Changing a minibinder against an acetyltransferase

The target was an acetyltransferase from Methylococcaceae, annotated as including an N-acetylase of ribosomal protein.

Target sequence: MQLSEIKTNRTVLRPFSENDAIVSFSWFGDPEVMKFTPNGPDAALEDTVARIAHYQEHHEQHGYAKWIILERDSMKPMGDAGPMYFPECQHFELGYRLLPEYWNKGFATEVASAWVRECFHRLDFKILIAFTHPGNLASIRVLEKVGFKFSHREYLMGMKSMVYQLTSYLSD

Starting binder: SKEEIAEELEKAVKELDEKAVSKLLSELTNGEDLEFFKKYFAYRLKYIKEHPDSEKSKKILENLLRIIKILAKRQ

Predicted starting complex, target first:
């Protein structure tokens, strides 16, 4: 079934639309938000437009992708979160990003937990992975709170990454 | 003109003048985008004020200036 939104206590997640590009450039172009990504912040609006188009295409093909996070009451954008399939690694990778004003308020754990539930219950994933930079201690704490376990280190796109894994607790 | 407003906004951002930034943003954009950008600029300017001359503050400032140029080109 096609899912069109995920609701949490304080947020709503939905697929990206073309109209999100200018607002989302605020975090995709933000050097602090994008500090630990392999390519760093988007340099121009066109890069963010292409990124959103990629997420839209992935959602159309698979029924999931990175989705925009909105405050539940105000509908103001906060960041993005969701799983992506990486055919080169044959893994489902969960990621999340928030504008800095939303850090350290439990939002990352809230949205990551909601996506884990969707991945295991609706999408029937058996295993999720997450890649994070070793210096990204905040992300590591979120992954541990959500239940991910450290697996190994791996070079990805010229970066050392810590690979975390979460196996579904659901029976076949 | 939007170009003149954008130049004034860039100056206000470099001077860390939050009141001027809020006013000039309202002349460059509107609606829900206005409230989003007001909040974002205010939050990032607060960081720059607390960490003057840091490399992170310089990069944040550069991002704010890029956003101003994007907003100035938009209808």
């Amino acid at each position: 079934m096609q899912l069109s939104e995920i609701k949490t206590n304080r947020t709503v997640l939905r697929p990206f639309s073309e109209n999100d590009a200018i607002v989302s450039f605020s975090w995709f172009g933000d050097p602090e938000v994008m500090k630990f990504t392999p390519n760093g912040p988007d340099a121009a609006l066109e890069d963010t437009v292409a990124r959103i188009a990629h997420y839209q295409e992935h959602h159309e093909q698979h029924g999931y992708a990175k989705w925009i996070i909105l405050e539940r009451d105000s509908m103001k954008p906060m960041g993005d979160a969701g799983p992506m399939y990486f055919p080169e690694c044959q893994h489902f990778e969960l990621g999340y990003r928030l504008l800095p004003e939303y850090w350290n308020k439990g939002f990352a754990t809230e949205v990551a937990s909601a996506w884990v539930r969707e991945c295991f219950h609706r999408l029937d994933f058996k295993i999720l992975i997450a890649f994070t930079h070793p210096g990204n201690l905040a992300s590591i704490r979120v992954l541990e709170k959500v239940g991910f376990k450290f697996s190994h280190r791996e070079y990805l796109m010229g970066m050392k990454s810590m690979v975390y894994q979460l196996t579904s607790y659901l029976s076949d | 003109s939007k170009e003149e407003i954008a130049e004034e906004l860039e100056k206000a951002v470099k001077e860390l003048d939050e009141k001027a930034v809020s006013k000039l943003l309202s002349e460059l954009t509107n609606g829900e985008d206005l409230e989003f950008f007001k909040k974002y600029f205010a939050y990032r300017l607060k960081y720059i004020k607390e960490h003057p001359d840091s490399e992170k503050s310089k990069k944040i400032l550069e991002n704010l200036l890029r956003i101003i140029k994007i907003l100035a080109k938009r209808q």

None of these binders was made or assayed, so all structures and effects on binding are predictions.

The first variant combined Phe36Val and Tyr43Ser in the binder's third helix. Phe36 had rested against the target's Val23, Ser26, Pro77 and Leu99, while Tyr43 had lain on Pro100 and Glu101, hydrogen bonding to the Pro100 backbone. What followed for predicted binding was severe impairment, and the starting design remained the parent sequence. No reliable bound structure emerged. Removing two aromatic rings may have cost too much contact surface, though neither change could be blamed individually.

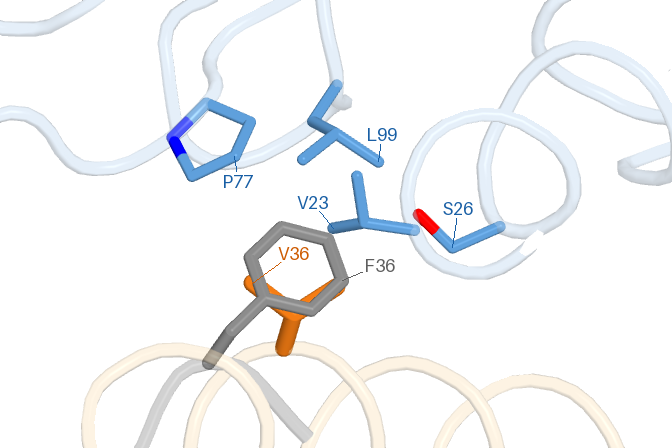
Phe36Val is shown near the target's Val23, Ser26, Pro77 and Leu99, with the old side chain gray, the new one orange and target residues blue. Dashes in these pictures mark polar contacts in a single prediction; the description keeps to bonds found in a majority of the models.

Phe37Leu and Lys39Arg came next. The binder's Phe37 had touched the target's Ile22 and Val23, and Lys39 had formed salt bridges with Glu71 and Glu101. Set against the parent sequence, this variant was a weaker predicted binder and was dropped. Its placement was uncertain, leaving it unexplained why changes that preserved hydrophobicity and charge fared poorly.

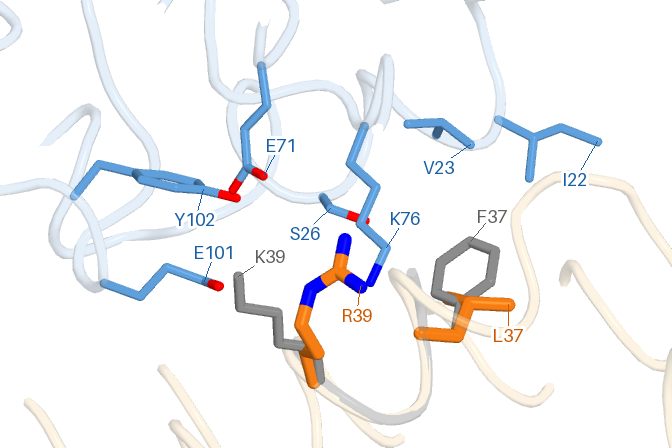
Phe37Leu and Lys39Arg are overlaid on the parent pose near the target's Ile22, Val23, Glu71 and Glu101.

Glu35Leu was paired with Arg66Ala. The binder's Glu35 had only grazed the target's Lys76, while Arg66, in the fourth helix, had leaned on Phe25. With these changes, predicted recognition deteriorated sharply, and the pair was discarded. No dependable pose was found. Lost cover over Phe25 or a lost negative charge near Lys76 could have contributed.

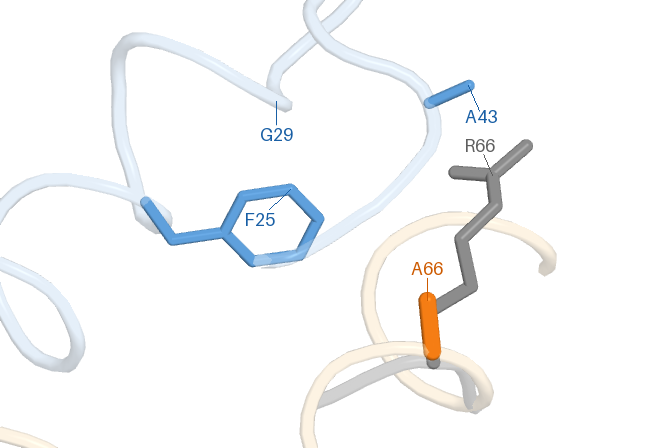
Arg66Ala is shown beside the target's Phe25, Gly29 and Ala43.

The binder was then changed by Phe36Ile and Tyr47Phe, replacing the ring on the target's Val23, Ser26, Pro77 and Leu99 and trimming a tyrosine that scarcely reached the target's Glu32. A large impairment of modelled binding followed, so the parent sequence stood. With no trustworthy complex to inspect, the cause stayed open.

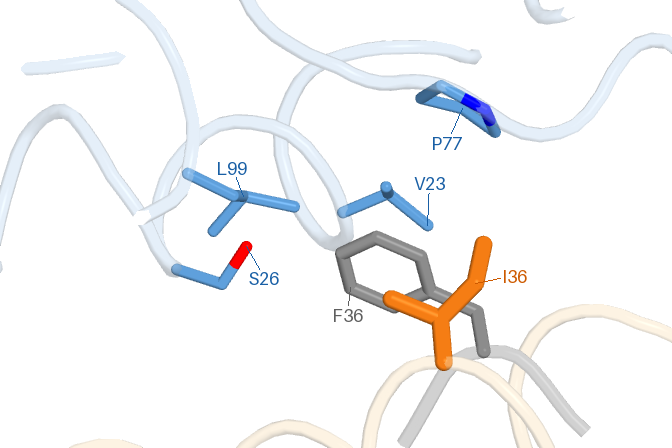
Phe36Ile is shown among the target's Val23, Ser26, Pro77 and Leu99.

Glu35Asn, on its own, altered the binder residue that brushed the target's Lys76. This variant was predicted to be a weaker binder than the parent sequence and was set aside. It could not be placed with confidence. Such a faint contact explained little, although glutamate may have offered charge attraction that asparagine could not.

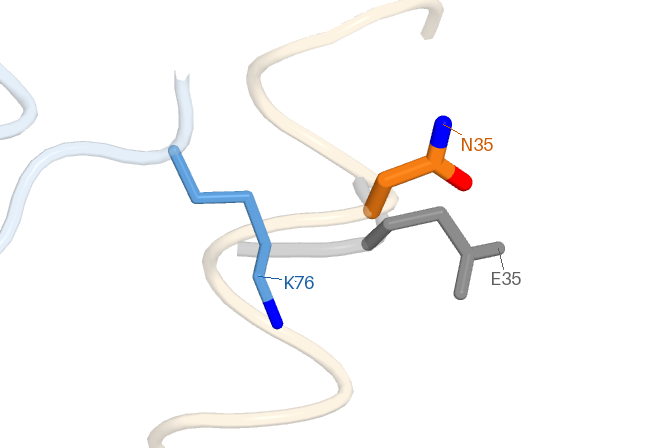
Glu35Asn is shown near the target's Lys76.

Glu32Ile replaced a binder glutamate that had no consistent contact with the target. Predicted recognition deteriorated, and the glutamate was retained. The bound arrangement became uncertain, and the contacts offered no explanation.

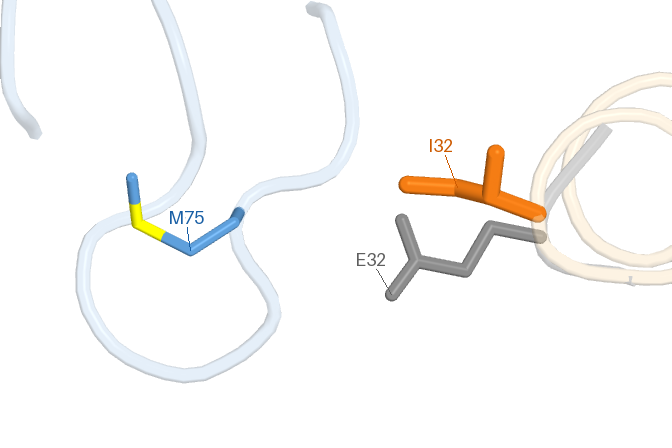
Glu32Ile is overlaid on the parent pose near the target's Met75.

Another variant changed the binder by Asp33Gln and Arg74His. Asp33 had just skimmed the target's Val23, and Arg74, near the binder's end, had rested on Ile22. The computed result was a heavy impairment of binding, and neither change was kept. No convincing pose remained. Histidine may have been too short to cover Ile22, but its effect was not isolated.

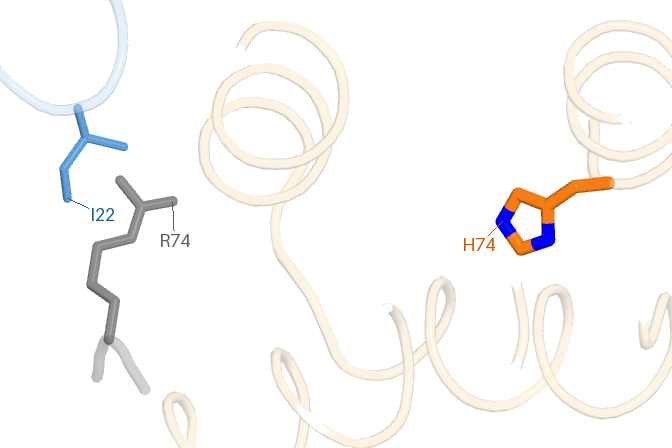
Arg74His is overlaid on the parent pose beside the target's Ile22.

Phe37Tyr and Asn63Val altered the binder's contacts with the target's Ile22 and Val23 and with Gly29, respectively. Compared with the parent sequence, the variant was a far weaker predicted binder and was abandoned. Its position on the target was unresolved. Valine, which favors helices only modestly and has no side-chain hydrogen bonding, may have suited the exposed backbone at Gly29 poorly, though the new hydroxyl could also have mattered.

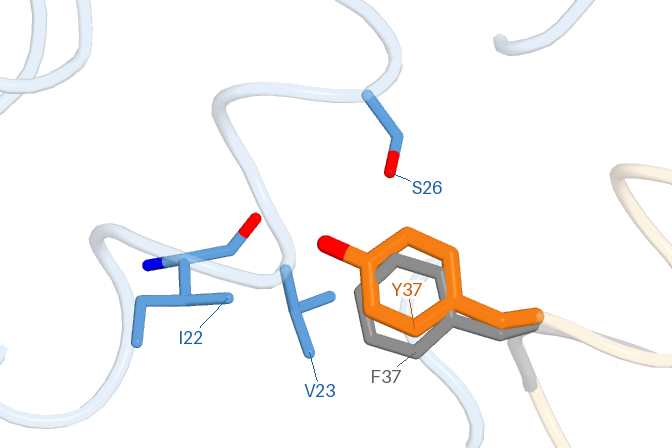
Phe37Tyr is overlaid on the parent pose near the target's Ile22, Val23 and Ser26.

Ile60Ala shortened a binder side chain that had sat against the target's Pro31. With this single change, predicted recognition deteriorated greatly, so Ile60 stayed. No reliable complex was obtained. Proline's ring offers a nonpolar surface, and alanine was probably too small to cover it.

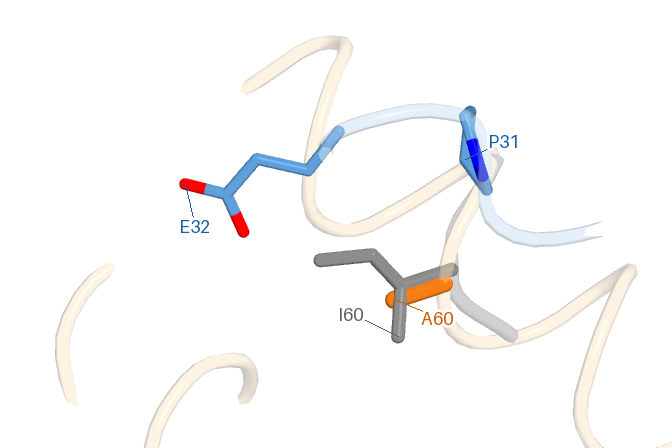
Ile60Ala is shown beside the target's Pro31 and Glu32.

The binder was next changed by Phe36Val and Asn63His. Phe36 had spanned the target's Val23, Ser26, Pro77 and Leu99, whereas Asn63 had touched only Gly29. What followed was a large enhancement of predicted binding, and this variant became the parent sequence. Val36 contacted the target's Val23 and Lys76. His63 hydrogen bonded to the backbone of Phe25, Ser26 and Gly29 and lay against those residues and Asp30.

Elsewhere, the binder's Asp33, Glu35 and Tyr40 gained packing against the target's Val23, Lys76 and Asp30, respectively, while Tyr43 lost its hydrogen bond and Arg66 left Phe25. Backbone groups at the end of a helix often lack partners, so histidine's polar ring plausibly suited this site, although the two changes were not separated. Phe36Val had also appeared in a much weaker variant, a reminder that a pair's result says little about either member.

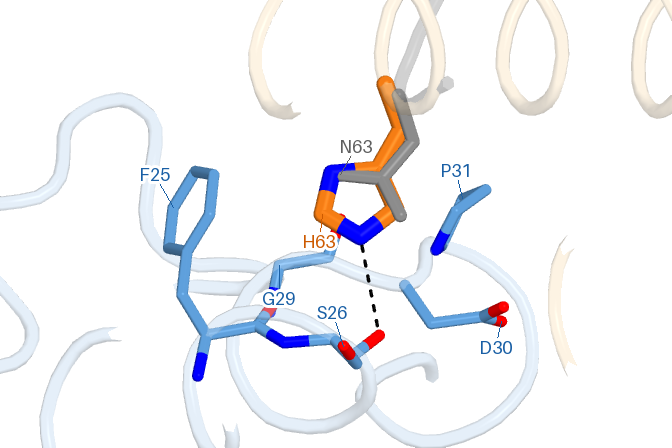
Asn63His is shown with the target's Phe25, Ser26, Gly29 and Asp30.

Lys56Gly was combined with Ile60Val. The binder's Lys56 had formed a salt bridge with the target's Glu32, and Ile60 had covered Pro31. Set against the new parent sequence, the variant was a roughly equivalent predicted binder and was not adopted. Gly56 made no lasting contact, but Val60 still reached Pro31. This suggested that the salt bridge was dispensable and that valine supplied enough bulk where alanine had not.

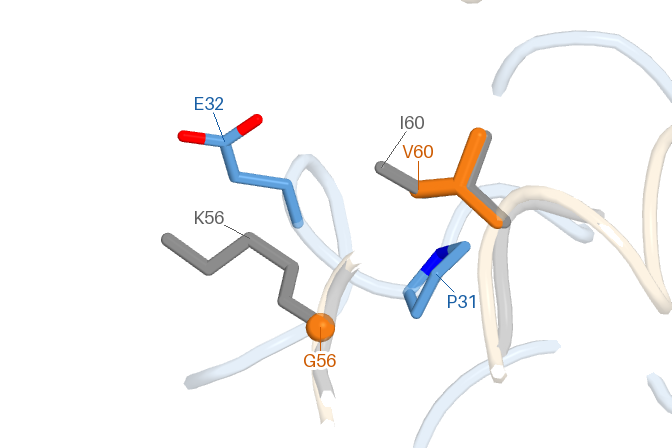
Lys56Gly and Ile60Val are shown beside the target's Pro31 and Glu32.

Lys39Gly and Tyr43His followed. By this point the binder's Lys39 only brushed the target's Glu71, Glu101 and Tyr102, while Tyr43 still lay on Pro100 and Glu101. Predicted recognition improved, and both changes entered the parent sequence. His43 kept the tyrosine's contacts, and Gly39 hardly met Glu101. The binder's Val36 gained contact with Pro77, while Asp33 slipped off Val23 and His63 stopped packing against Ser26. A ring at position 43, which serine had lacked, may have preserved the fit on Pro100, but the contacts did not clearly explain the gain.

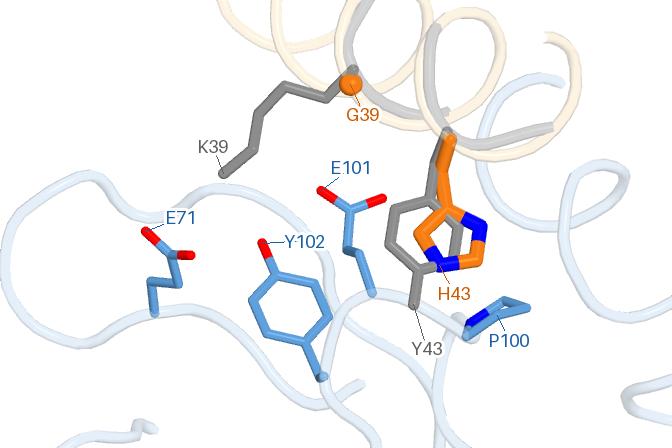
Lys39Gly and Tyr43His are shown near the target's Glu71, Pro100, Glu101 and Tyr102.

The binder was then changed by Lys56Met alone, replacing the lysine paired with the target's Glu32. Modelled binding was enhanced, and Met56 was carried forward. The methionine lay against both Pro31 and Glu32. Its flexible, nonpolar chain probably gained more by covering the proline than was lost with the salt bridge, since exposed charge pairs often contribute little.

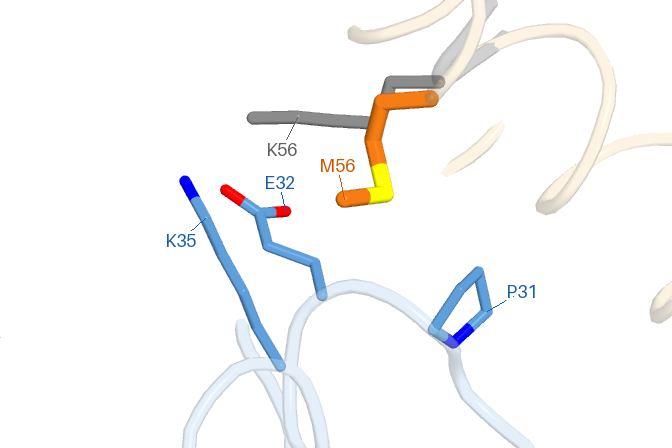
Lys56Met is shown with the target's Pro31, Glu32 and Lys35.

Asn30Ser and Asp33His changed a binder loop residue with no steady target contact and an aspartate at the fringe of the target's Val23. The variant was predicted to bind about as well as the parent sequence, which was retained. Ser30 stayed clear, while His33 settled on Ile22 and Val23. The binder's Phe37 gained contact with Ser26, and its Glu32 reached Pro77 but approached the target's similarly charged Asp20. Val36 also lost Lys76, so gains and costs may have cancelled.

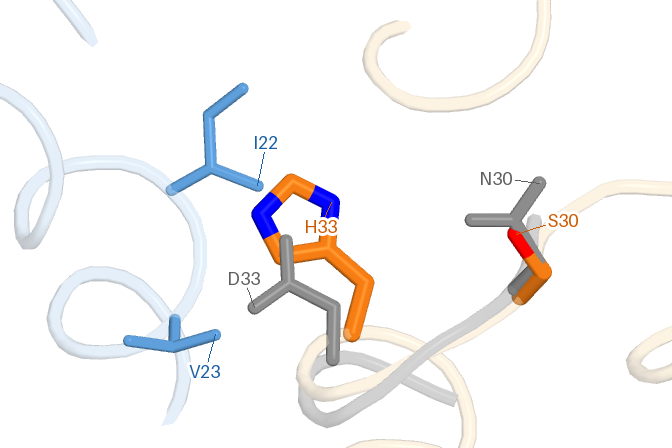
Asn30Ser and Asp33His are shown with the target's Ile22 and Val23.

Asp33Leu was paired with Phe37Thr. The binder's Asp33 had lightly touched the target's Val23, and Phe37 had rested on Ile22. Predicted recognition continued essentially unaltered, and the pair was not taken up. Leu33 covered Ile22 and Val23, Thr37 had no stable contact, and the binder's Glu32 reached Pro77. Leucine seemingly took over the phenylalanine's role on this hydrophobic patch from one helical turn away.

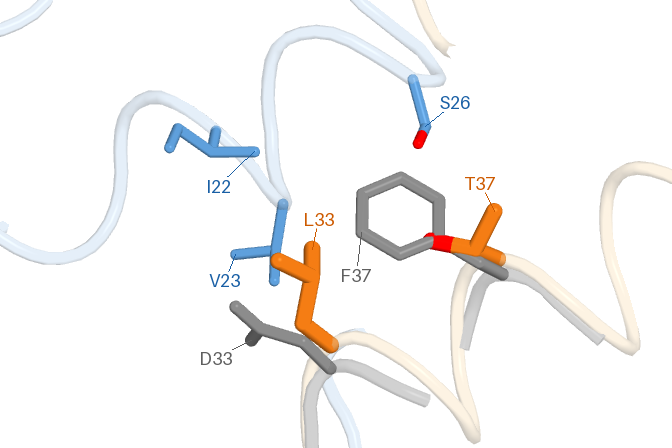
Asp33Leu and Phe37Thr are shown near the target's Ile22, Val23 and Ser26.

Met56Trp and His63Lys replaced the binder's methionine on the target's Pro31 and Glu32 and its histidine bonded to the backbone of Phe25, Ser26 and Gly29. Severe impairment of predicted binding followed, and both changes were rejected. No credible pose was found. Lysine probably could not reproduce the ring's fit and hydrogen bonds, and tryptophan may have been too bulky, but either could have been responsible.

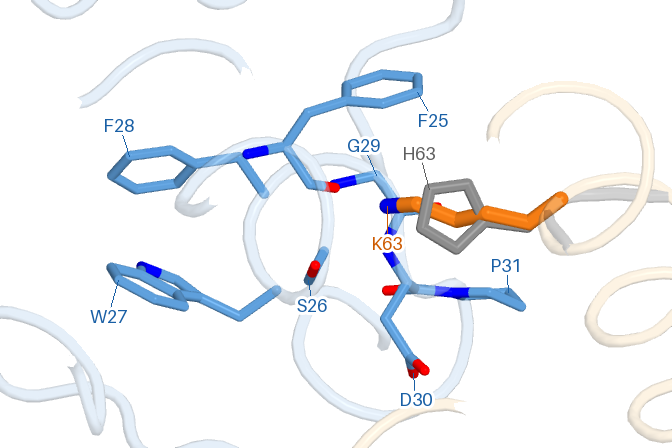
His63Lys is overlaid on the parent pose beside the target's Phe25, Ser26, Gly29 and Asp30.

The best design overall carried Phe36Val, Lys39Gly, Tyr43His, Lys56Met and Asn63His. It was predicted to bind far better than the starting design, with a confidently modelled interface.

Final binder: SKEEIAEELEKAVKELDEKAVSKLLSELTNGEDLEVFKGYFAHRLKYIKEHPDSEMSKKILEHLLRIIKILAKRQ

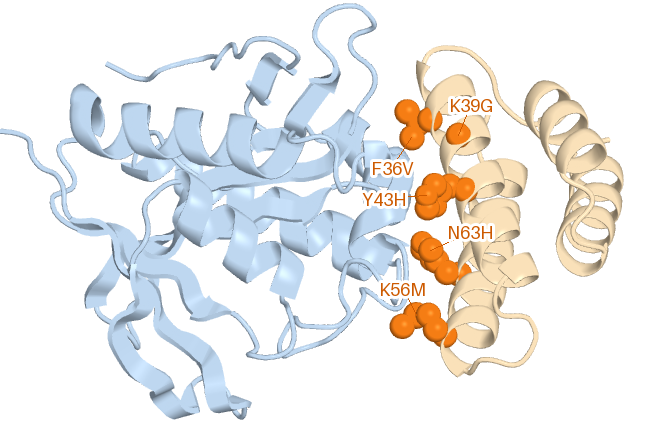
The final complex is shown with the target pale blue, the binder pale orange and the changed side chains as orange spheres.

Overall, the predictions favored histidine at binder position 63 against the target backbone from Phe25 to Gly29, with Met56 and isoleucine or valine at 60 covering the target's Pro31. They favored keeping a ring at 43 on Pro100 and Glu101 and hydrophobic cover for Ile22 and Val23, from Val36 plus either Phe37 or Leu33. Unvaried binder residues completed the interface: Tyr40 hydrogen bonded to the target's Ser26 and Asp30, Arg44 paired with its Asp30 and Glu32, Lys59 touched Pro31, and Ile67 and Ile70 covered Phe25.

The binder's lysines at 39 and 56 appeared dispensable. The predictions argued against Ile60Ala, Glu32Ile and Glu35Asn in the starting binder and, less certainly because they came in pairs, against serine at 43, tryptophan at 56, valine or lysine at 63, and shortening Arg66 or Arg74.